# Fitting a nanobody to a Caldivirga DUF2203 protein

The surface this nanobody covers runs from a helical face across neighbouring strands and loops, mixing hydrophobic side chains with polar and charged ones. It belongs to a DUF2203 domain-containing protein from Caldivirga. Every structure and binding outcome here is computed, and none comes from an experiment.

Target sequence: MGRRRRRRTFTVDEANTVINEIRPILGGLMEAYRSGNLATIHEQSMWLIKLSRRLGFMINTRLGIVHFPTLYRGSYRVVLCYRYGEPRVMYWHWIDSHIRMRIRDVKLFGPSGGIKNEEAS

Starting nanobody: EVQLVESGGGVVQPGGSLRLSCAASGSTFSTLDLYWYRQAAGIERELIATIFVGRSPIYVDSVKGRFTISRDNSENTMYLQMNSLRAEDTGLYYCAAVPYLLPGQELYWGQGTLVTVSS

Predicted complex (target, then binder):
Amino acid sequence: MGRRRRRRTFTVDEANTVINEIRPILGGLMEAYRSGNLATIHEQSMWLIKLSRRLGFMINTRLGIVHFPTLYRGSYRVVLCYRYGEPRVMYWHWIDSHIRMRIRDVKLFGPSGGIKNEEAS
Amino acid sequence: EVQLVESGGGVVQPGGSLRLSCAASGSTFSTLDLYWYRQAAGIERELIATIFVGRSPIYVDSVKGRFTISRDNSENTMYLQMNSLRAEDTGLYYCAAVPYLLPGQELYWGQGTLVTVSS
Repeated sequence: MGRRRRRRTFTVDEANTVINEIRPILGGLMEAYRSGNLATIHEQSMWLIKLSRRLGFMINTRLGIVHFPTLYRGSYRVVLCYRYGEPRVMYWHWIDSHIRMRIRDVKLFGPSGGIKNEEAS
Repeated sequence: EVQLVESGGGVVQPGGSLRLSCAASGSTFSTLDLYWYRQAAGIERELIATIFVGRSPIYVDSVKGRFTISRDNSENTMYLQMNSLRAEDTGLYYCAAVPYLLPGQELYWGQGTLVTVSS
């Protein structure tokens, strides 16, 4: 892996930093869907999608679901998962699965799949 | 990978009706959130109606009661029935779509169909 480009991956802490930043906008968007405010739906969805592309996370703006690519046990086929209304990023799942698993040890997720580079943080 | 083709635009008199169609391919239609936008000359593109998976349609006030959005999953087609047309409804009408289960997707756009309301 050292000679290949690194994929953008998130630790649990990095994912939570993003969630704390976007939660107010995501809340406004969820309310706009409930109230039928099409202008707000359009504007806030586009803003969140643009941010997601810039920062390297994925978002379903209609459902309020945010996925963060991560590395777990040497696999990049894993996402950290947040749904609007949850207090923080608490779940993960395989990218091909919709069964969410509780994060039991935050250190298992990140650039080295559970091995932290403490000097690099 | 969603492809959208609009049709049904044309010239009508005020008070007339048109039905626009948007045929979709390249993704499972029943999982698409669907949108109608319009663009009049000199104005930014405006979202005017949506039909989201599993939800009732939503309209802007200027078209409520006159326009009806619908979807036919068996025909992979969305429709916009436009009644009581006014001169200010003149513009280029676009359908747009996104798979609602796939995160990070921007809207896919059709090429547009022209609606002209004039005497």

Each design is built on the running best and compared with it. Residues belong to the nanobody unless marked as the target's, and numbering is sequential along each chain.

## Arginine in place of Ile58

Problem: What does a positive charge do at this CDR2 position?

Solution: The design is predicted to bind more weakly and is dropped. Ile58 rests against target Gly36 and Leu38, a nonpolar contact that arginine may reproduce poorly. The variant cannot be placed reliably, so its contacts are unknown.

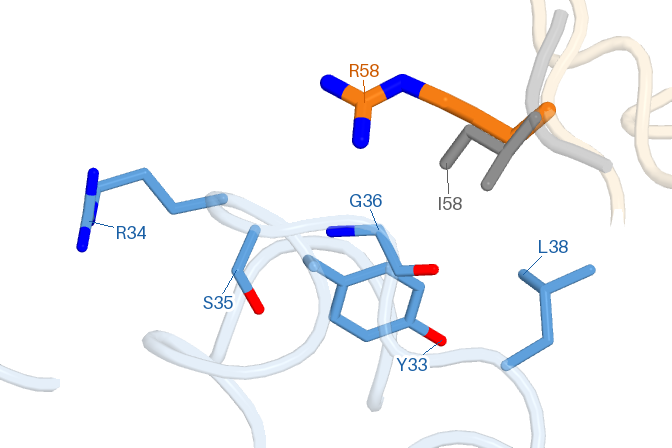
Arginine (orange) in place of Ile58 (gray), with target residues including Gly36 and Leu38 in blue. Only one of the repeated predictions is pictured each time, with dashes for its possible hydrogen bonds; the text follows the consensus of the predictions, so the two can differ.

## Glutamate in place of Asp33

Problem: How does a longer acid fare in CDR1?

Solution: It scores far below the start, so aspartate stays. Asp33 lies against target Arg62 and forms a salt bridge with it. Glutamate keeps the charge but yields no dependable model, suggesting that reach matters too.

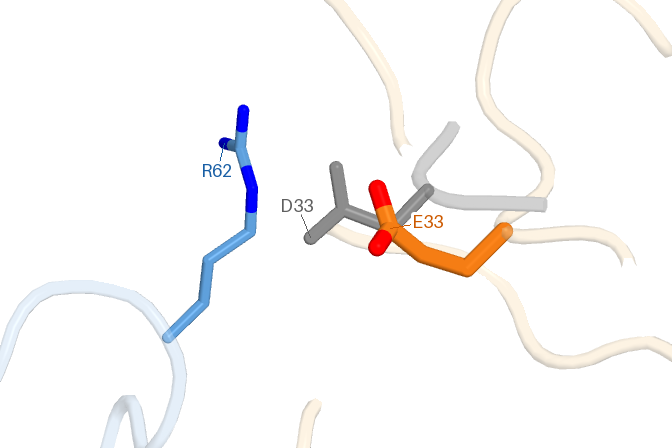
Glutamate in place of Asp33, beside target Arg62.

## Tryptophan in place of Phe52, phenylalanine in place of Tyr100, aspartate in place of Glu106

Problem: What comes of combining conservative mutations in CDR2 and CDR3?

Solution: The predicted effect is strongly negative, and none is kept. Originally, Phe52 meets target Tyr33, while Tyr100 touches target Arg62 and Leu63 and makes a backbone hydrogen bond to target Asn60. Glu106 contacts target Ile49 and pairs with target Arg53. The variant's placement is uncertain, and no single mutation can be blamed.

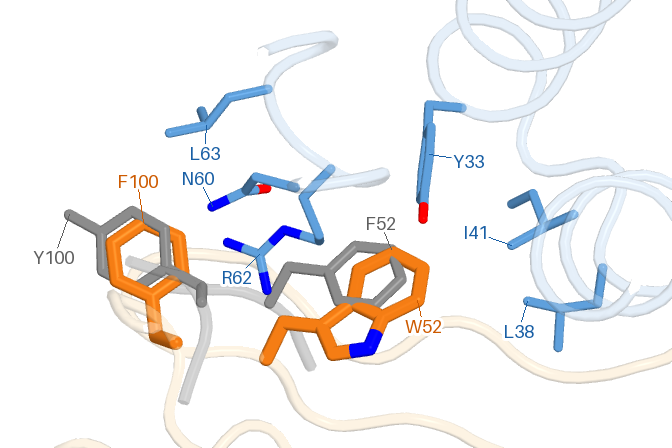
Tryptophan in place of Phe52 and phenylalanine in place of Tyr100, near target Tyr33, Asn60 and Arg62.

## Leucine in place of Pro103

Problem: How does CDR3 respond when a rigid ring becomes a branched hydrophobic chain?

Solution: This design is predicted to bind far more tightly and becomes the running best. Proline touches target Asn60 and His67; leucine also reaches target Met58, Ile59, Ile65 and Val66, probably burying more nonpolar surface. Leu102 gains a backbone hydrogen bond to target Asn60, although Asp33 and Tyr100 give up some packing.

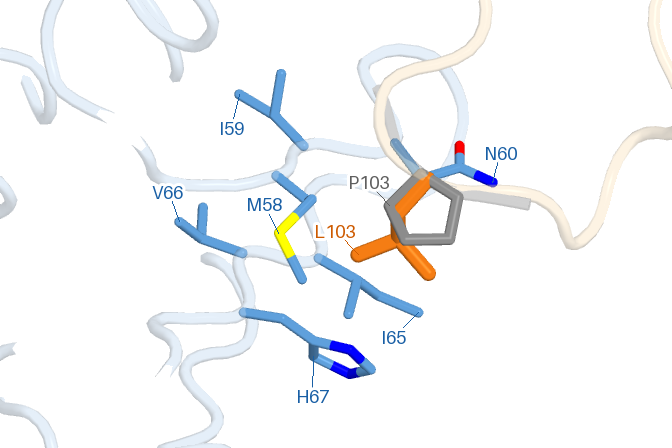
Leucine in place of Pro103, with target Met58 to Asn60 and Ile65 to His67.

## Glutamine in place of Asp33 and Leu103, phenylalanine in place of Tyr59

Problem: What do neutral amides in CDR1 and CDR3 do alongside a small CDR2 change?

Solution: Predicted binding is far worse, and the running best stands. The complex cannot be modelled with confidence. Glutamine lacks both Asp33's charge for target Arg62 and Leu103's hydrophobic tip, so either could contribute. Tyr59 only grazes the target beforehand.

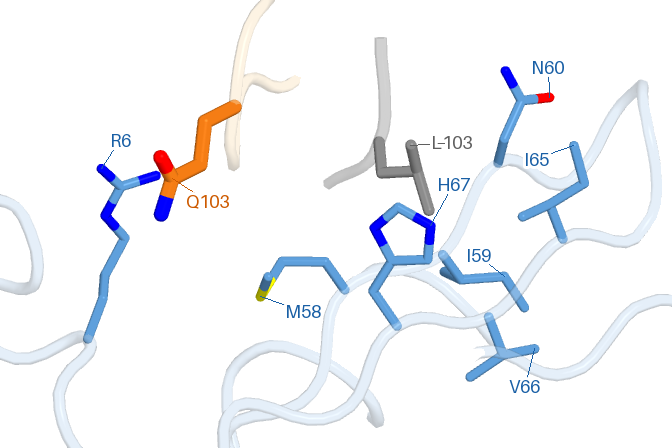
Glutamine in place of Leu103, overlaid on the earlier pose near target Met58, Ile59 and His67.

## Leucine in place of Asp33, isoleucine in place of Phe52, phenylalanine in place of Leu101

Problem: What follows from a hydrophobic mutation in each CDR?

Solution: The design scores far below the running best and is set aside. No trustworthy arrangement emerges. Leucine cannot form the salt bridge to target Arg62, and isoleucine removes the ring facing target Tyr33, while the original Leu101 is peripheral. Their effects cannot be separated.

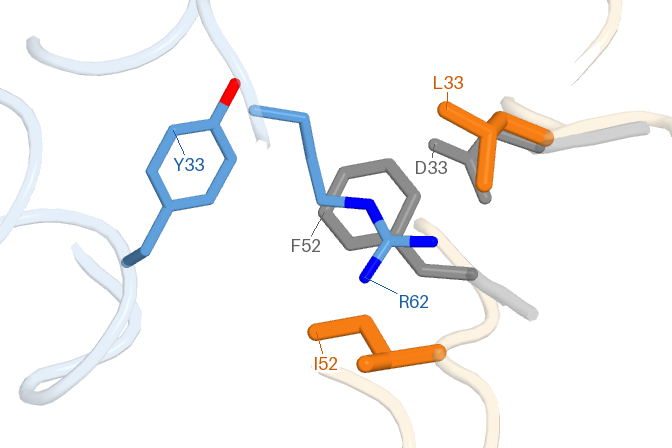
Isoleucine in place of Phe52 and leucine in place of Asp33, overlaid on the earlier pose beside target Tyr33 and Arg62.

## Serine in place of Leu103

Problem: How does a small polar residue behave here in CDR3?

Solution: It is predicted to destabilize the complex greatly, so leucine remains. Serine still touches target Met58 and Ile59 but loses the rest of the patch, including target His67, and Tyr100 comes away from target Arg62. The site appears to need more nonpolar bulk.

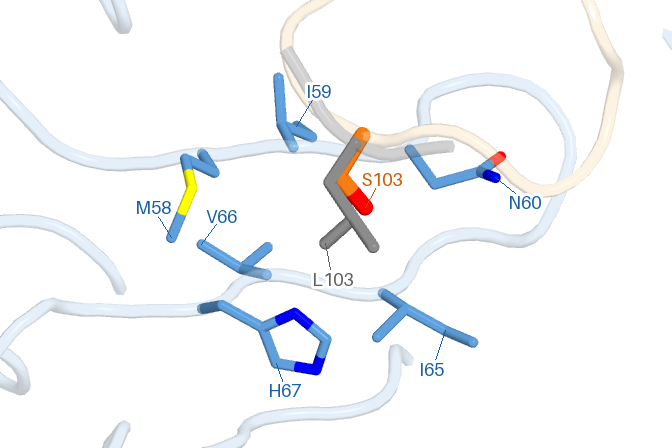
Serine in place of Leu103, near target Met58, Ile59 and His67.

## Arginine in place of Ile58 and Leu107, aspartate in place of Glu106

Problem: What happens when new positive charges accompany a shorter CDR3 acid?

Solution: The predicted effect is positive, and all three mutations carry forward. Arg58 hydrogen bonds to the backbone of target Arg34 and Ser35. Asp106 keeps the salt bridge to target Arg53 and touches target Ile49. Where Leu107 has no consistent partner, Arg107 hydrogen bonds to target Ser45 and lies against target Met46. Since Arg58 alone scores below the start, its effect may depend on context, or its companions may outweigh it.

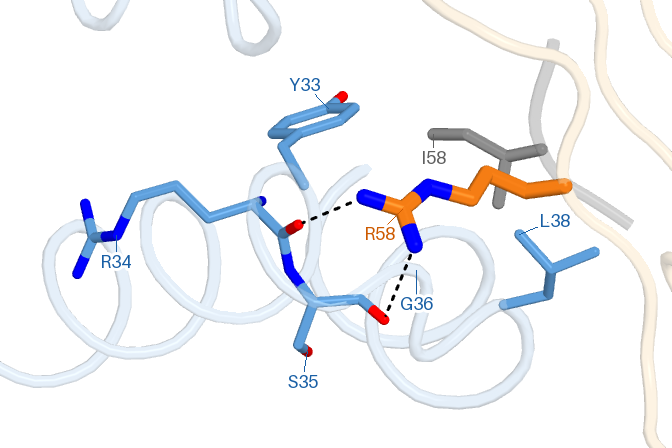
Arginine in place of Ile58, beside target Arg34, Ser35 and Gly36.

## Methionine in place of Arg58, proline in place of Leu102, leucine in place of Arg107

Problem: What if both arginines turn nonpolar and CDR3 takes a proline?

Solution: The design is predicted to bind far more weakly and is discarded. Met58 touches target Gly36 and Leu38 without arginine's hydrogen bonds, and Leu107 merely brushes target Met46. Pro102 loses the backbone hydrogen bond to target Asn60.

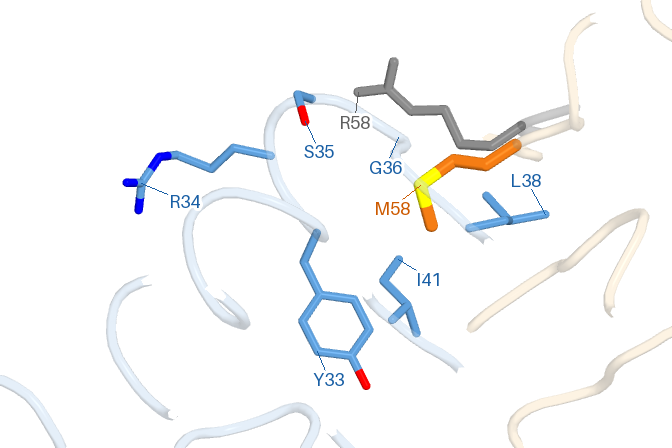
Methionine in place of Arg58, near target Gly36 and Leu38.

## Proline in place of Leu102

Problem: What does this CDR3 proline do alone?

Solution: It scores far below the running best, which keeps Leu102. The hydrogen bond to target Asn60 disappears, and Leu103 loses target Met58 and Val66. Proline lacks an amide hydrogen and restricts the backbone, so it may distort the loop. That could explain much of the preceding result.

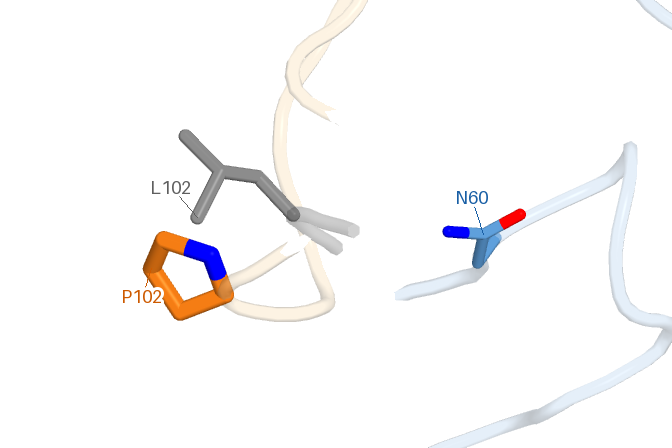
Proline in place of Leu102, beside target Asn60.

## Asparagine in place of Arg58, threonine in place of Leu101, tyrosine in place of Asp106

Problem: How do uncharged polar groups fare across CDR2 and CDR3?

Solution: They are predicted to destabilize the complex strongly and are not kept. Asn58 loses the hydrogen bonds to the target backbone, Tyr106 loses the salt bridge to target Arg53, and Thr101 stays peripheral. The whole nanobody also shifts, obscuring individual causes.

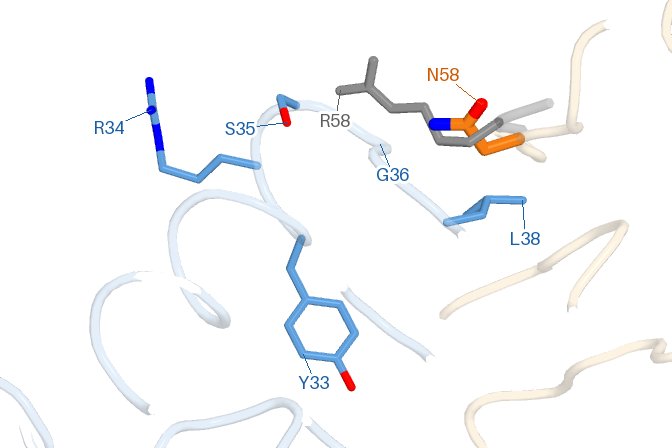
Asparagine in place of Arg58, with target Arg34, Ser35, Gly36 and Leu38.

## Glutamate in place of Pro99

Problem: What does a flexible acid do early in CDR3?

Solution: The design is predicted to bind better and becomes the running best. Neither residue contacts the target consistently, so the effect is presumably indirect, perhaps through loop shape. Leu102 now meets target Asp96, and Leu103 gains a backbone hydrogen bond to target His67 while leaving target Ile59. Tyr100 and Leu102 lose their backbone hydrogen bonds to target Asn60, although Tyr100 now rests against it.

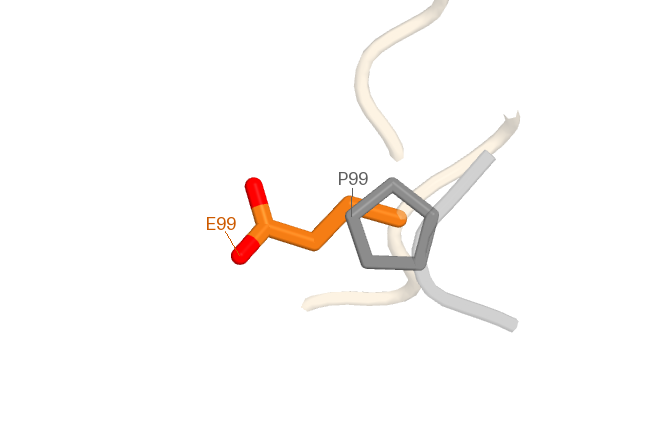
Glutamate in place of Pro99, with no target residue near enough to draw.

## Glycine in place of Tyr59, tryptophan in place of Tyr100 and Leu103

Problem: What happens when CDR2 sheds a ring and CDR3 takes larger ones?

Solution: The predicted effect is strongly negative, leaving the running best unchanged. Gly59 and Trp100 keep their predecessors' contacts. Trp103 retains target Met58 and Ile95 but loses target His67 and Val79, possibly because it is too bulky. Arg58 also loses its hydrogen bonds.

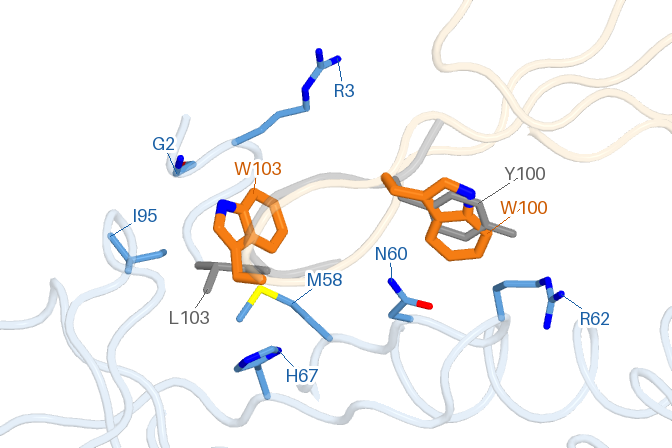
Tryptophan in place of Leu103 and Tyr100, near target Met58, Arg62, His67 and Ile95.

## Isoleucine in place of Thr50, proline in place of Tyr59, arginine in place of Gly104

Problem: How do changes in size and backbone freedom affect CDR2 and CDR3?

Solution: The design is predicted to bind far worse and is dropped. Ile50 keeps target Leu38 and adds target Ile41, Pro59 remains marginal, and Arg104 settles against target Met58. Arg58 loses its hydrogen bond to target Arg34, but the contacts hardly explain so large a decline.

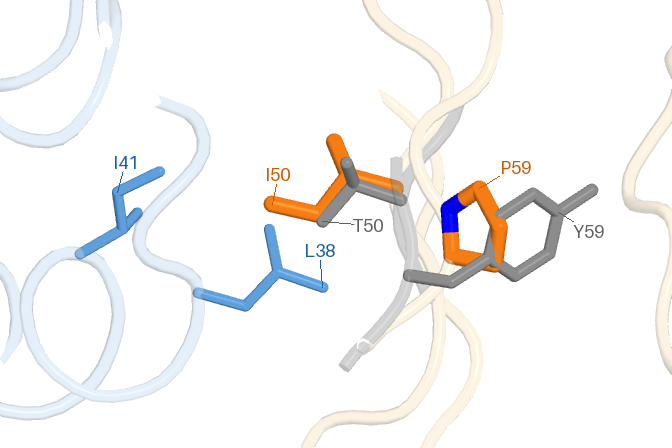
Isoleucine in place of Thr50 and proline in place of Tyr59, near target Leu38 and Ile41.

## Glutamate in place of Val53

Problem: What does a negative charge do at this CDR2 position?

Solution: It scores about level with the running best and is not adopted. Valine only skims target Arg62, and glutamate finds no lasting partner despite its complementary charge.

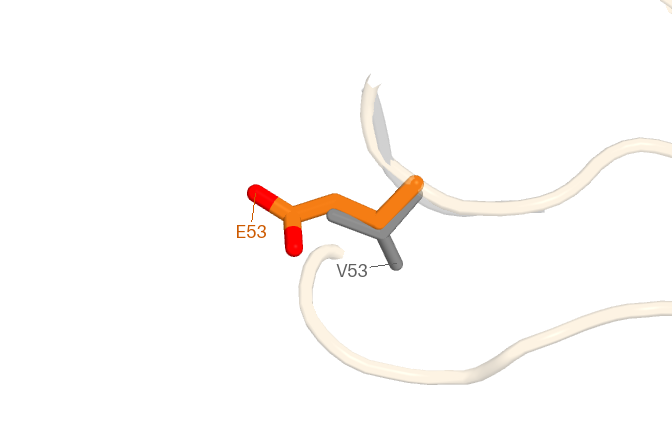
Glutamate in place of Val53, with no target residue close enough to show.

## Tryptophan in place of Asp33

Problem: How does a large aromatic residue fare in CDR1?

Solution: Predicted binding is far weaker, so Asp33 stays. Tryptophan cannot supply the salt bridge to target Arg62, and no reliable placement results. This site seems to require a short acid.

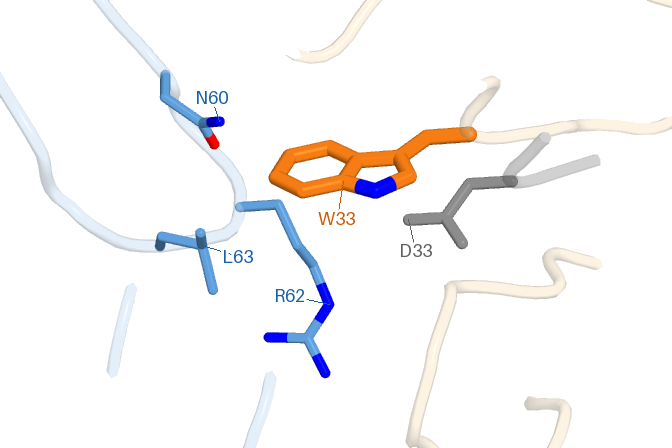
Tryptophan in place of Asp33, near target Asn60, Arg62 and Leu63.

## Tyrosine in place of Arg58

Problem: What changes when this CDR2 charge becomes a polar ring?

Solution: Predicted binding is about the same, and Arg58 is retained. Tyrosine still hydrogen bonds to the backbone of target Arg34 and lies along target Ser35, Gly36 and Leu38. Arg55 gains a hydrogen bond to the backbone of target Tyr33. Positive charge appears dispensable at position 58.

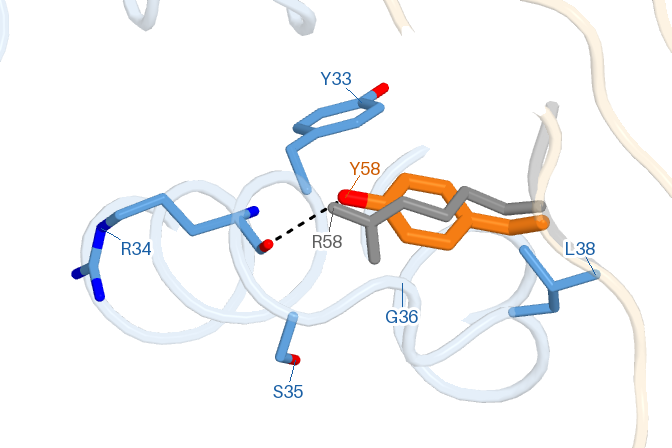
Tyrosine in place of Arg58, beside target Arg34, Ser35, Gly36 and Leu38.

## What this target wants

The best design overall carries arginine in place of Ile58, glutamate in place of Pro99, leucine in place of Pro103, aspartate in place of Glu106 and arginine in place of Leu107. It is predicted to bind far more tightly than the start, with a confidently modelled interface.

Final nanobody: EVQLVESGGGVVQPGGSLRLSCAASGSTFSTLDLYWYRQAAGIERELIATIFVGRSPRYVDSVKGRFTISRDNSENTMYLQMNSLRAEDTGLYYCAAVEYLLLGQDRYWGQGTLVTVSS

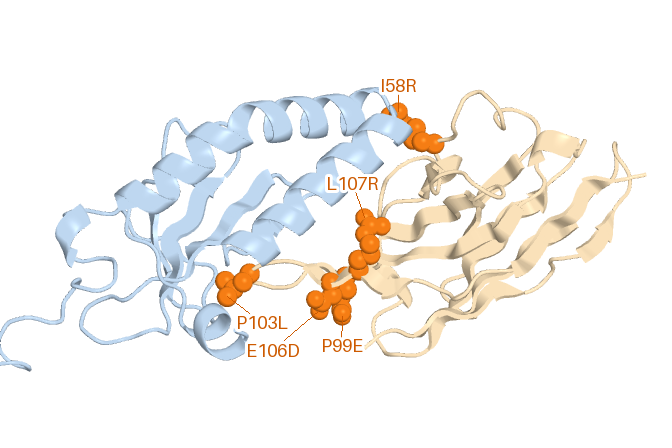
The final complex, with the target in pale blue, the nanobody in pale orange and mutated side chains as orange spheres.

The predictions most clearly favor a short acid at position 33, paired with target Arg62, and a medium-sized hydrophobic residue at 103, where leucine sits among target Met58, His67, Val79 and Ile95. They also favor glutamate over proline at 99, apparently for loop shape.

At 58, arginine and tyrosine both reach the target backbone with hydrogen bonds. Asp106 and Arg107 are supported only as part of a combination. Tyr37, Leu47, Thr50, Phe52 and Val60 cover the helical face around target Tyr33, Leu38 and His42, though none is tested alone.

The predictions argue against replacing Asp33, even with glutamate, and against proline at 102 or serine at 103. Glutamine and tryptophan at 103 also look unfavorable, though that evidence comes only from combined mutations.